Designing a nanobody against a fish ubiquitin-like protein

A phenylalanine on an early strand offered the broadest flat, greasy surface at the site studied here. It belonged to the target, a ubiquitin-like domain-containing protein from Percomorphaceae, and the binder was a nanobody. None of these nanobodies was made or assayed, so every structure and binding effect below is a prediction.

Target sequence: MLIGSLFLSLFNLQGQKSTYDIRPNETVRNFKTKVQQREGVPADQQRLLYQSRQLEDGKLLSDYNIKALDTINMTGRLRGGFVLSLS

Starting nanobody: QVQLQESGGGLVQAGGSLRLSCAASGSTSSLSGSGWYRQAPGKQRELVAVIRGGRTEYADSVKGRFTISRDNAKNTVYLQMDSLRPEDTAVYYCNAWNYYGGGANYWGQGTQVTVSS

The two are predicted to dock like this:
Amino acid sequence: MLIGSLFLSLFNLQGQKSTYDIRPNETVRNFKTKVQQREGVPADQQRLLYQSRQLEDGKLLSDYNIKALDTINMTGRLRGGFVLSLS
Amino acid sequence: QVQLQESGGGLVQAGGSLRLSCAASGSTSSLSGSGWYRQAPGKQRELVAVIRGGRTEYADSVKGRFTISRDNAKNTVYLQMDSLRPEDTAVYYCNAWNYYGGGANYWGQGTQVTVSS
Repeated sequence: MLIGSLFLSLFNLQGQKSTYDIRPNETVRNFKTKVQQREGVPADQQRLLYQSRQLEDGKLLSDYNIKALDTINMTGRLRGGFVLSLS
Repeated sequence: QVQLQESGGGLVQAGGSLRLSCAASGSTSSLSGSGWYRQAPGKQRELVAVIRGGRTEYADSVKGRFTISRDNAKNTVYLQMDSLRPEDTAVYYCNAWNYYGGGANYWGQGTQVTVSS
């Protein structure tokens, strides 16, 4: 990941999969901006999971050891801290 | 605006080979990339190979056995599948997308691949 780009699949709230091109040193925040551009979900309202770990805005995607063509899951969240899982 | 049609699936013995084709028609000039997903019974659809601008990438489970390629003159993407295993049994879906203009995402109807032991 640090040397080259990779492709990932996102499983969105509607149960659809979309392919994303991830750049070297891609931050979680930048990835969420890409998702916002395609899906319309504001980046600060996105909850993204990889292997049950929530992706944190202050980290790089490489910090999660994501493999090429793996899936990231988007989940829903209600106001007030309750979690609604849609995956 | 884009239609994708897969072909080339079928029944094959383990260790065998198949070549899948995905023919694209319609407004294909705007497509950013193409790929193959597969879905085994009871499982989520998973991405197995991608091609964009000559760059290719594969899932670890198929790396070294599957090869994606593109014939631009025919608007056709191929998946060469070698050394097939029973766990490769799935419906294979062609996918193509545009990163611009609202993120269009196109799918074929799928072609069945069955690998028997």

Residues are numbered sequentially along each chain, without an antibody numbering scheme. In the starting model, the target's phenylalanine, F7, lay against the binder's CDR2 loop. The binder's framework reached target S9, K17, T19 and L69, while its CDR3 ran past target K17 to D21 and on to R38. A script chose the substitutions, all in the binder, and each mutant was built on and compared with the current lead, initially the starting design.

1. The interaction between the target and the R55Y+N95K variant was predicted to suffer greatly. In CDR2, R55 had formed a salt bridge with target D21, hydrogen-bonded to S5 and rested against F7, while N95 in CDR3 only grazed target T19. Tyrosine cannot supply the positive charge, a plausible cost, but the mutant could not be placed reliably and neither substitution was tried alone.

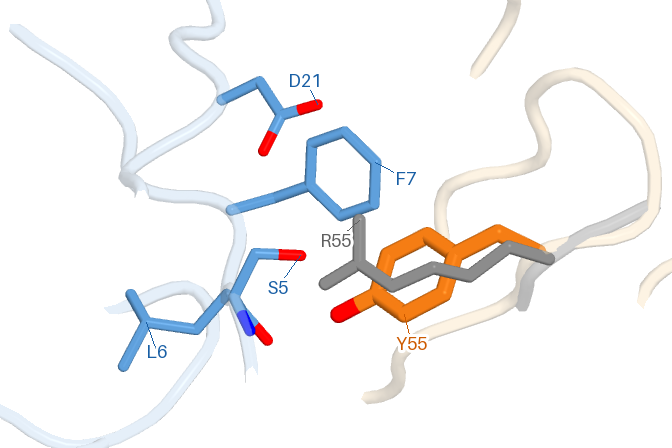
R55Y laid onto the earlier pose near target S5, F7 and D21, with the old side chain gray, the new one orange and target residues blue. The close-ups each come from a single predicted structure, whose polar contacts are dashed; the text counts only contacts that most of the models share.

2. Taken alone, the Y99D+G101Y variant may well bind far less tightly than the current lead, according to the prediction. In CDR3, Y99 had hydrogen-bonded to the backbone of target D21 and leaned on D21 and R38, whereas G101 had no lasting contact. Without a dependable model of the mutant, the loss could not be assigned to either change.

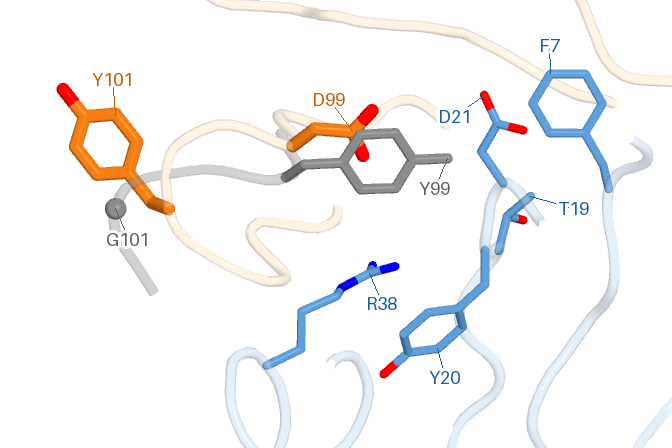
Y99D+G101Y laid onto the earlier pose near target T19, D21 and R38.

3. When E57Q+Y100G was introduced, the modelled complex was much weaker. E57 in CDR2 had touched target L6, F7 and A68 and hydrogen-bonded to the F7 backbone, while Y100 in CDR3 made no consistent contact. The mutant's position was uncertain, and the old contacts did not explain so large a drop.

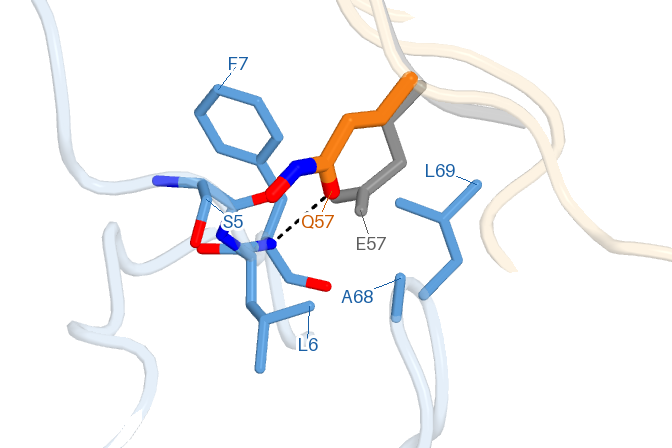
E57Q beside target S5, L6, F7, A68 and L69.

4. The interaction between the target and the E57Q+N98S variant was predicted to benefit. Q57 stayed against target L6 and F7 and now hydrogen-bonded to the backbone of both S5 and F7. In CDR3, S98 brushed target R38, where N98 had made no stable contact. An amide can donate hydrogen bonds as well as accept them, which may suit exposed backbone, although the previous mutant showed that Q57 was no guarantee. This became the current lead.

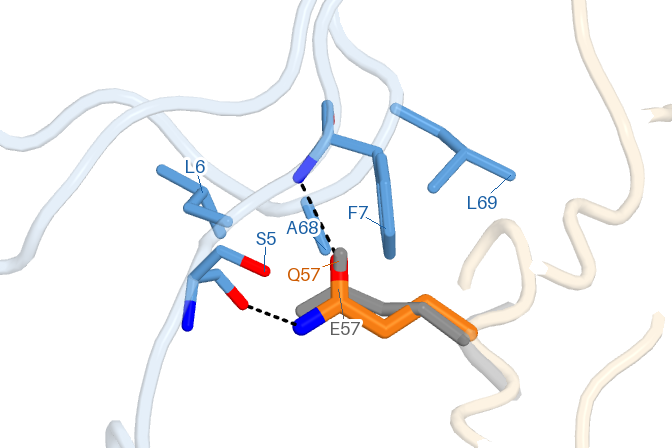
E57Q with target S5, L6, F7, A68 and L69.

5. Taken alone, the Y100G+G101Y variant was expected to bind about as tightly as the current lead. Moving the tyrosine one place along CDR3 left G100 skimming target Q37 and R38, and Y101 skimming Q37, where neither position had held a contact before. Binder Q57 also picked up target A68 and L69. These additions brought no clear gain, and the lead stayed.

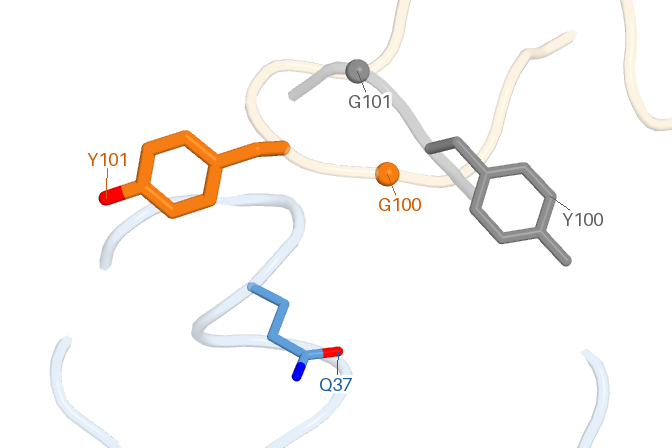
Y100G+G101Y near target Q37.

6. When Y99D+A104S was introduced, the computed complex was tighter. D99 gave up the tyrosine's hydrogen bonds to target D21 and kept only a light touch on R38, and S104 lost the alanine's faint contact with R38. Elsewhere, binder V50 settled against target T19, W97 against F7 and N105 against S18. Removing a bulky ring may have let these residues sit closer, though Y99D had fared badly alongside G101Y. Both substitutions were carried forward.

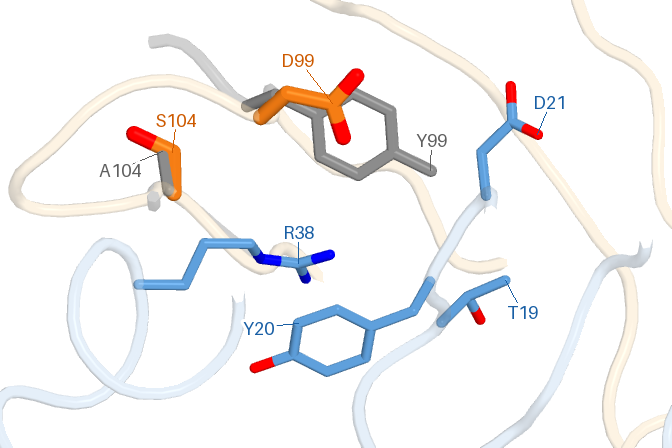
Y99D+A104S near target T19, D21 and R38.

7. The interaction between the target and the W97L+G103K variant was predicted to suffer severely. W97 in CDR3 had spanned target F7, T19 and R38, a reach that leucine would struggle to match. G103 had lain just within range of target Q37 and R38, so a lysine there might also meet charge repulsion. No trustworthy pose emerged to test either idea.

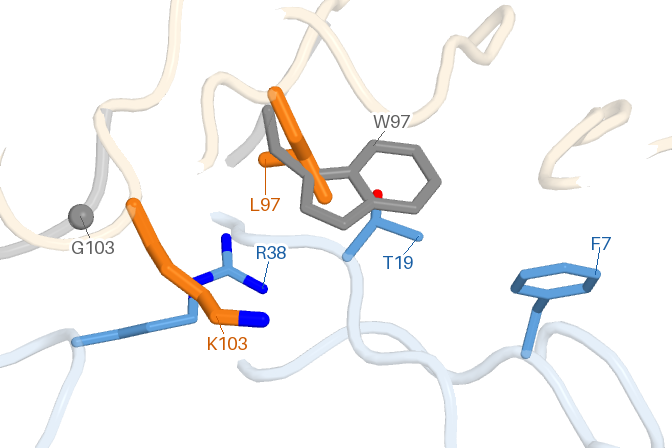
W97L+G103K laid onto the earlier pose near target F7, T19 and R38.

8. Taken alone, the R55S+D99S variant was expected to bind far less tightly than the current lead. S55 lost the arginine's salt bridge to target D21 and its contact with F7, while S99 grazed R38 just as D99 had. The binder also lost the hydrogen bond from Y37 to target S9, and the packing of V50 on T19 and R52 on D21. As in the first mutant, losing the long, positive side chain at 55 was a likely cause.

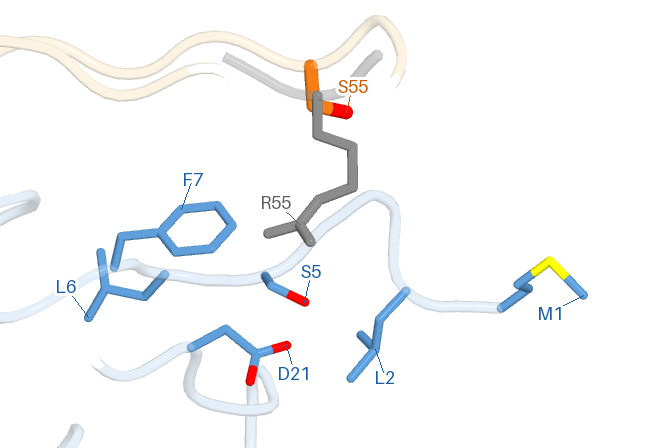
R55S near target S5, F7 and D21.

9. When Q57E+D99Y was introduced, restoring two starting residues, the predicted complex was much weaker. E57 touched target F7, A68 and L69 but lacked the glutamine's backbone hydrogen bonds. Y99 regained its bonds to target D21, while binder V50 came away from T19 and W97 from F7. This reversal suggested that the tyrosine's own contacts came at its neighbors' expense.

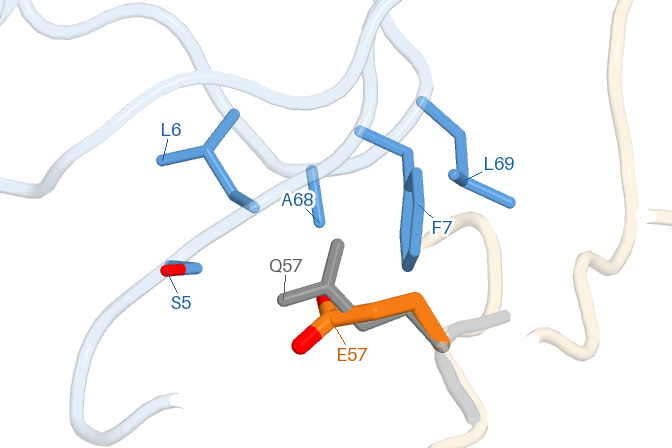
Q57E beside target S5, L6, F7, A68 and L69.

10. The interaction between the target and the S34T+Y100G variant was predicted to benefit. Position 34 in CDR1 held no regular contact as either serine or threonine, and G100 only flitted past target Q37 and R38, where Y100 had made no firm contact. Binder A59 gained target L69, while V50 lost T19. The contacts hardly explained the gain, especially as Y100G had not helped with earlier partners. This mutant became the current lead.

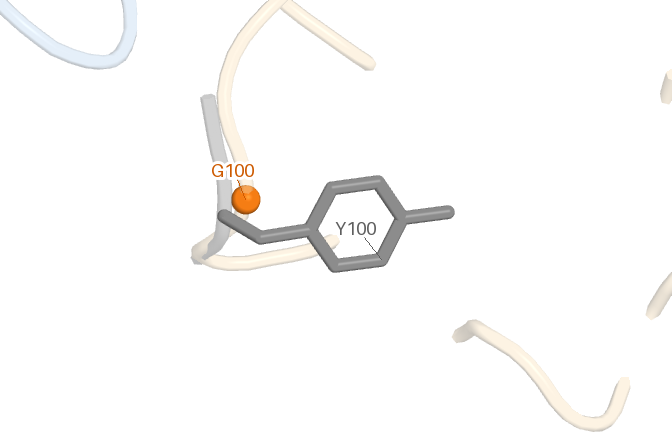
Y100G, with no target residue close enough to be drawn.

11. Taken alone, the S98D+N105M variant may well bind far less tightly than the current lead, as computed. S98 had merely brushed target R38, but N105 in CDR3 had hydrogen-bonded to the K17 backbone and to S18. Methionine has no comparable polar group, which may have mattered, though the mutant gave no reliable binding geometry.

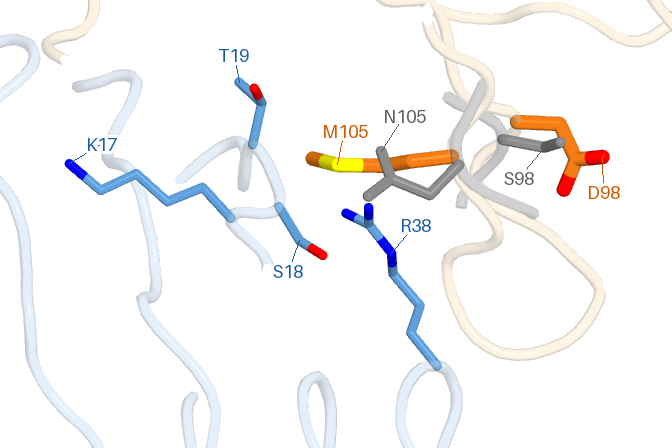
S98D+N105M laid onto the earlier pose near target K17, S18, T19 and R38.

12. When R55M+Y58M was introduced, the complex was predicted to be much weaker. Methionine could mimic the greasy stem that R55 laid against target F7, but not its bonds to D21 and S5. Y58 in CDR2 had only skirted target A68 and L69. The mutant's placement was uncertain, yet the outcome again fitted a need for charge at 55.

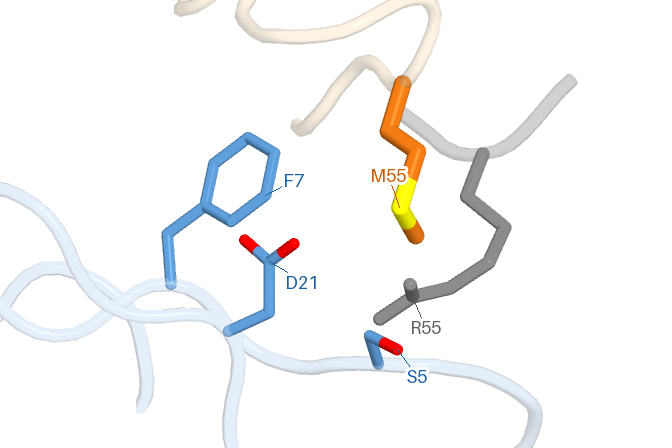
R55M near target S5, F7 and D21.

13. The interaction between the target and the Y58I+N105Y variant was predicted to suffer heavily, and no convincing pose was found. Y58 had little direct contact to lose. The small amide of N105, however, had fitted against target K17 and S18, and a large ring probably could not reproduce its hydrogen bonds.

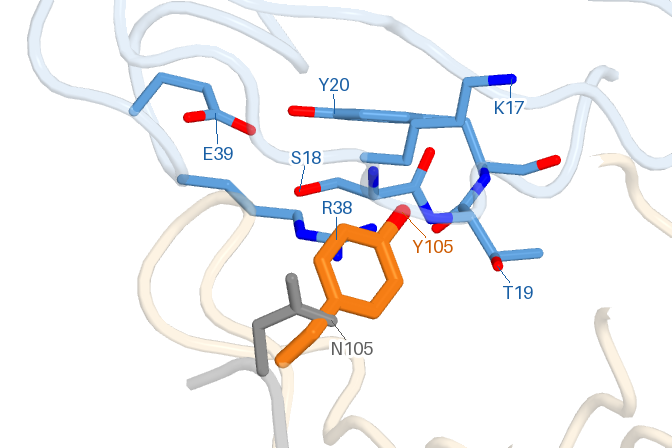
N105Y laid onto the earlier pose near target K17, S18 and T19.

14. Taken alone, the Y58F+D99R variant was expected to bind less tightly than the current lead. F58 kept the tyrosine's glancing contact with target A68 and L69, while R99 lost the aspartate's slight contact with R38. Binder W97 slipped off target F7, and N105 packed less closely against S18. A long, positive residue near target R38 may have unsettled CDR3.

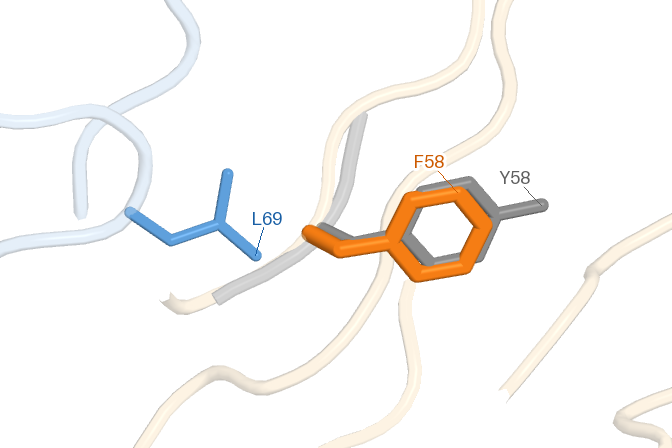
Y58F beside target L69.

15. When Q57D+N105S was introduced, the modelled complex was far weaker. Q57 had bonded to the backbone of target S5 and F7 and lain against L6, F7, A68 and L69, while N105 had held K17 and S18. Both replacements were shorter, and aspartate also brought back a negative charge at 57. Either could have hurt, and the pose was too uncertain to say which.

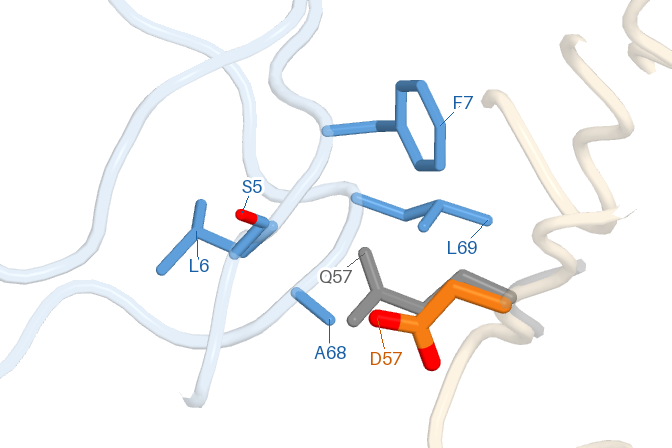
Q57D near target S5, L6, F7, A68 and L69.

16. The interaction between the target and the Y58M+N95D variant was predicted to suffer badly. M58 kept only a faint touch on target L69. D95 traded the asparagine's hydrogen bond to target T19 for a salt bridge with K17, and the pose shifted. Binder Y37 left target S9 and hydrogen-bonded to K17 instead of packing against it, while R52 reached T19. The new ion pair apparently did not repay the rearrangement.

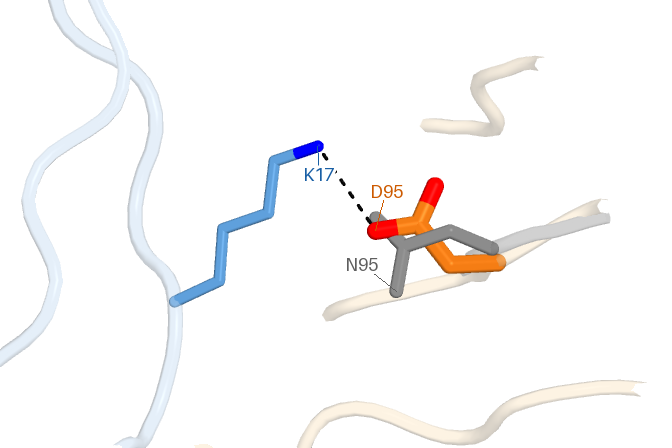
N95D near target K17, with the old binder laid onto the new pose.

17. Taken alone, the V50S+R52K variant was expected to bind far less tightly than the current lead. In CDR2, V50 had nestled against target F7 and L69, which the smaller, polar serine scarcely reached. K52 still touched F7 but lost the arginine's salt bridge to D21, so positive charge alone did not preserve that link. The binder's R55 also lost its bond to target S5, and W97 and N105 loosened from R38 and S18.

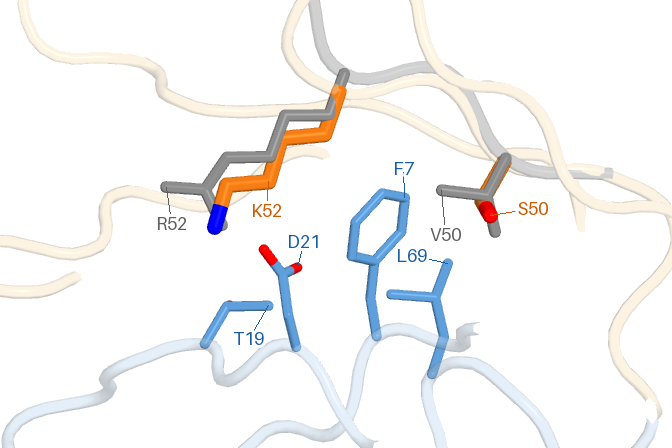
V50S+R52K near target F7, T19, D21 and L69, with the old binder laid onto the new pose.

The best design overall was the tenth mutant, carrying S34T+E57Q+N98S+Y99D+Y100G+A104S. It was predicted to bind far better than the starting nanobody, with a confidently modelled interface.

Final nanobody: QVQLQESGGGLVQAGGSLRLSCAASGSTSSLSGTGWYRQAPGKQRELVAVIRGGRTQYADSVKGRFTISRDNAKNTVYLQMDSLRPEDTAVYYCNAWSDGGGGSNYWGQGTQVTVSS

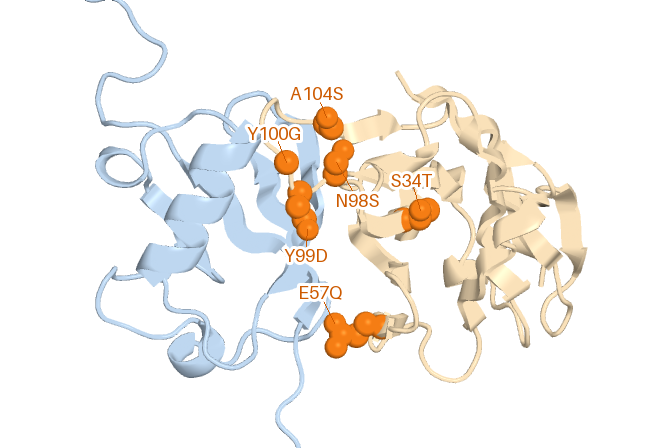
The final complex, with the target pale blue, the binder pale orange and side chains that differ from the start shown as orange spheres.

Since substitutions always came in pairs, the lessons for single positions were inferences. The predictions favored surrounding target F7 with a hydrophobic V50, a broad aromatic W97 and arginines at 52 and 55, both of which also paired with target D21. They favored neutral amides for the polar edges: Q57 for the backbone of target S5 and F7, N95 for T19, and N105 for K17 and S18. The binder's framework completed the interface, with Y37 on target S9, K17 and T19, R45 and W107 on K17, L47 on S9 and L69, and D60 paired with K67.

In CDR3, the predictions leaned toward small residues at 98 to 100, though their value depended on the accompanying changes. They disfavored replacing either arginine, shrinking V50 or W97, returning an acid to 57, putting a charge at 95, or exchanging N105. Above all, they gave no support to gaining a hydrogen bond or salt bridge at the cost of the fit around it.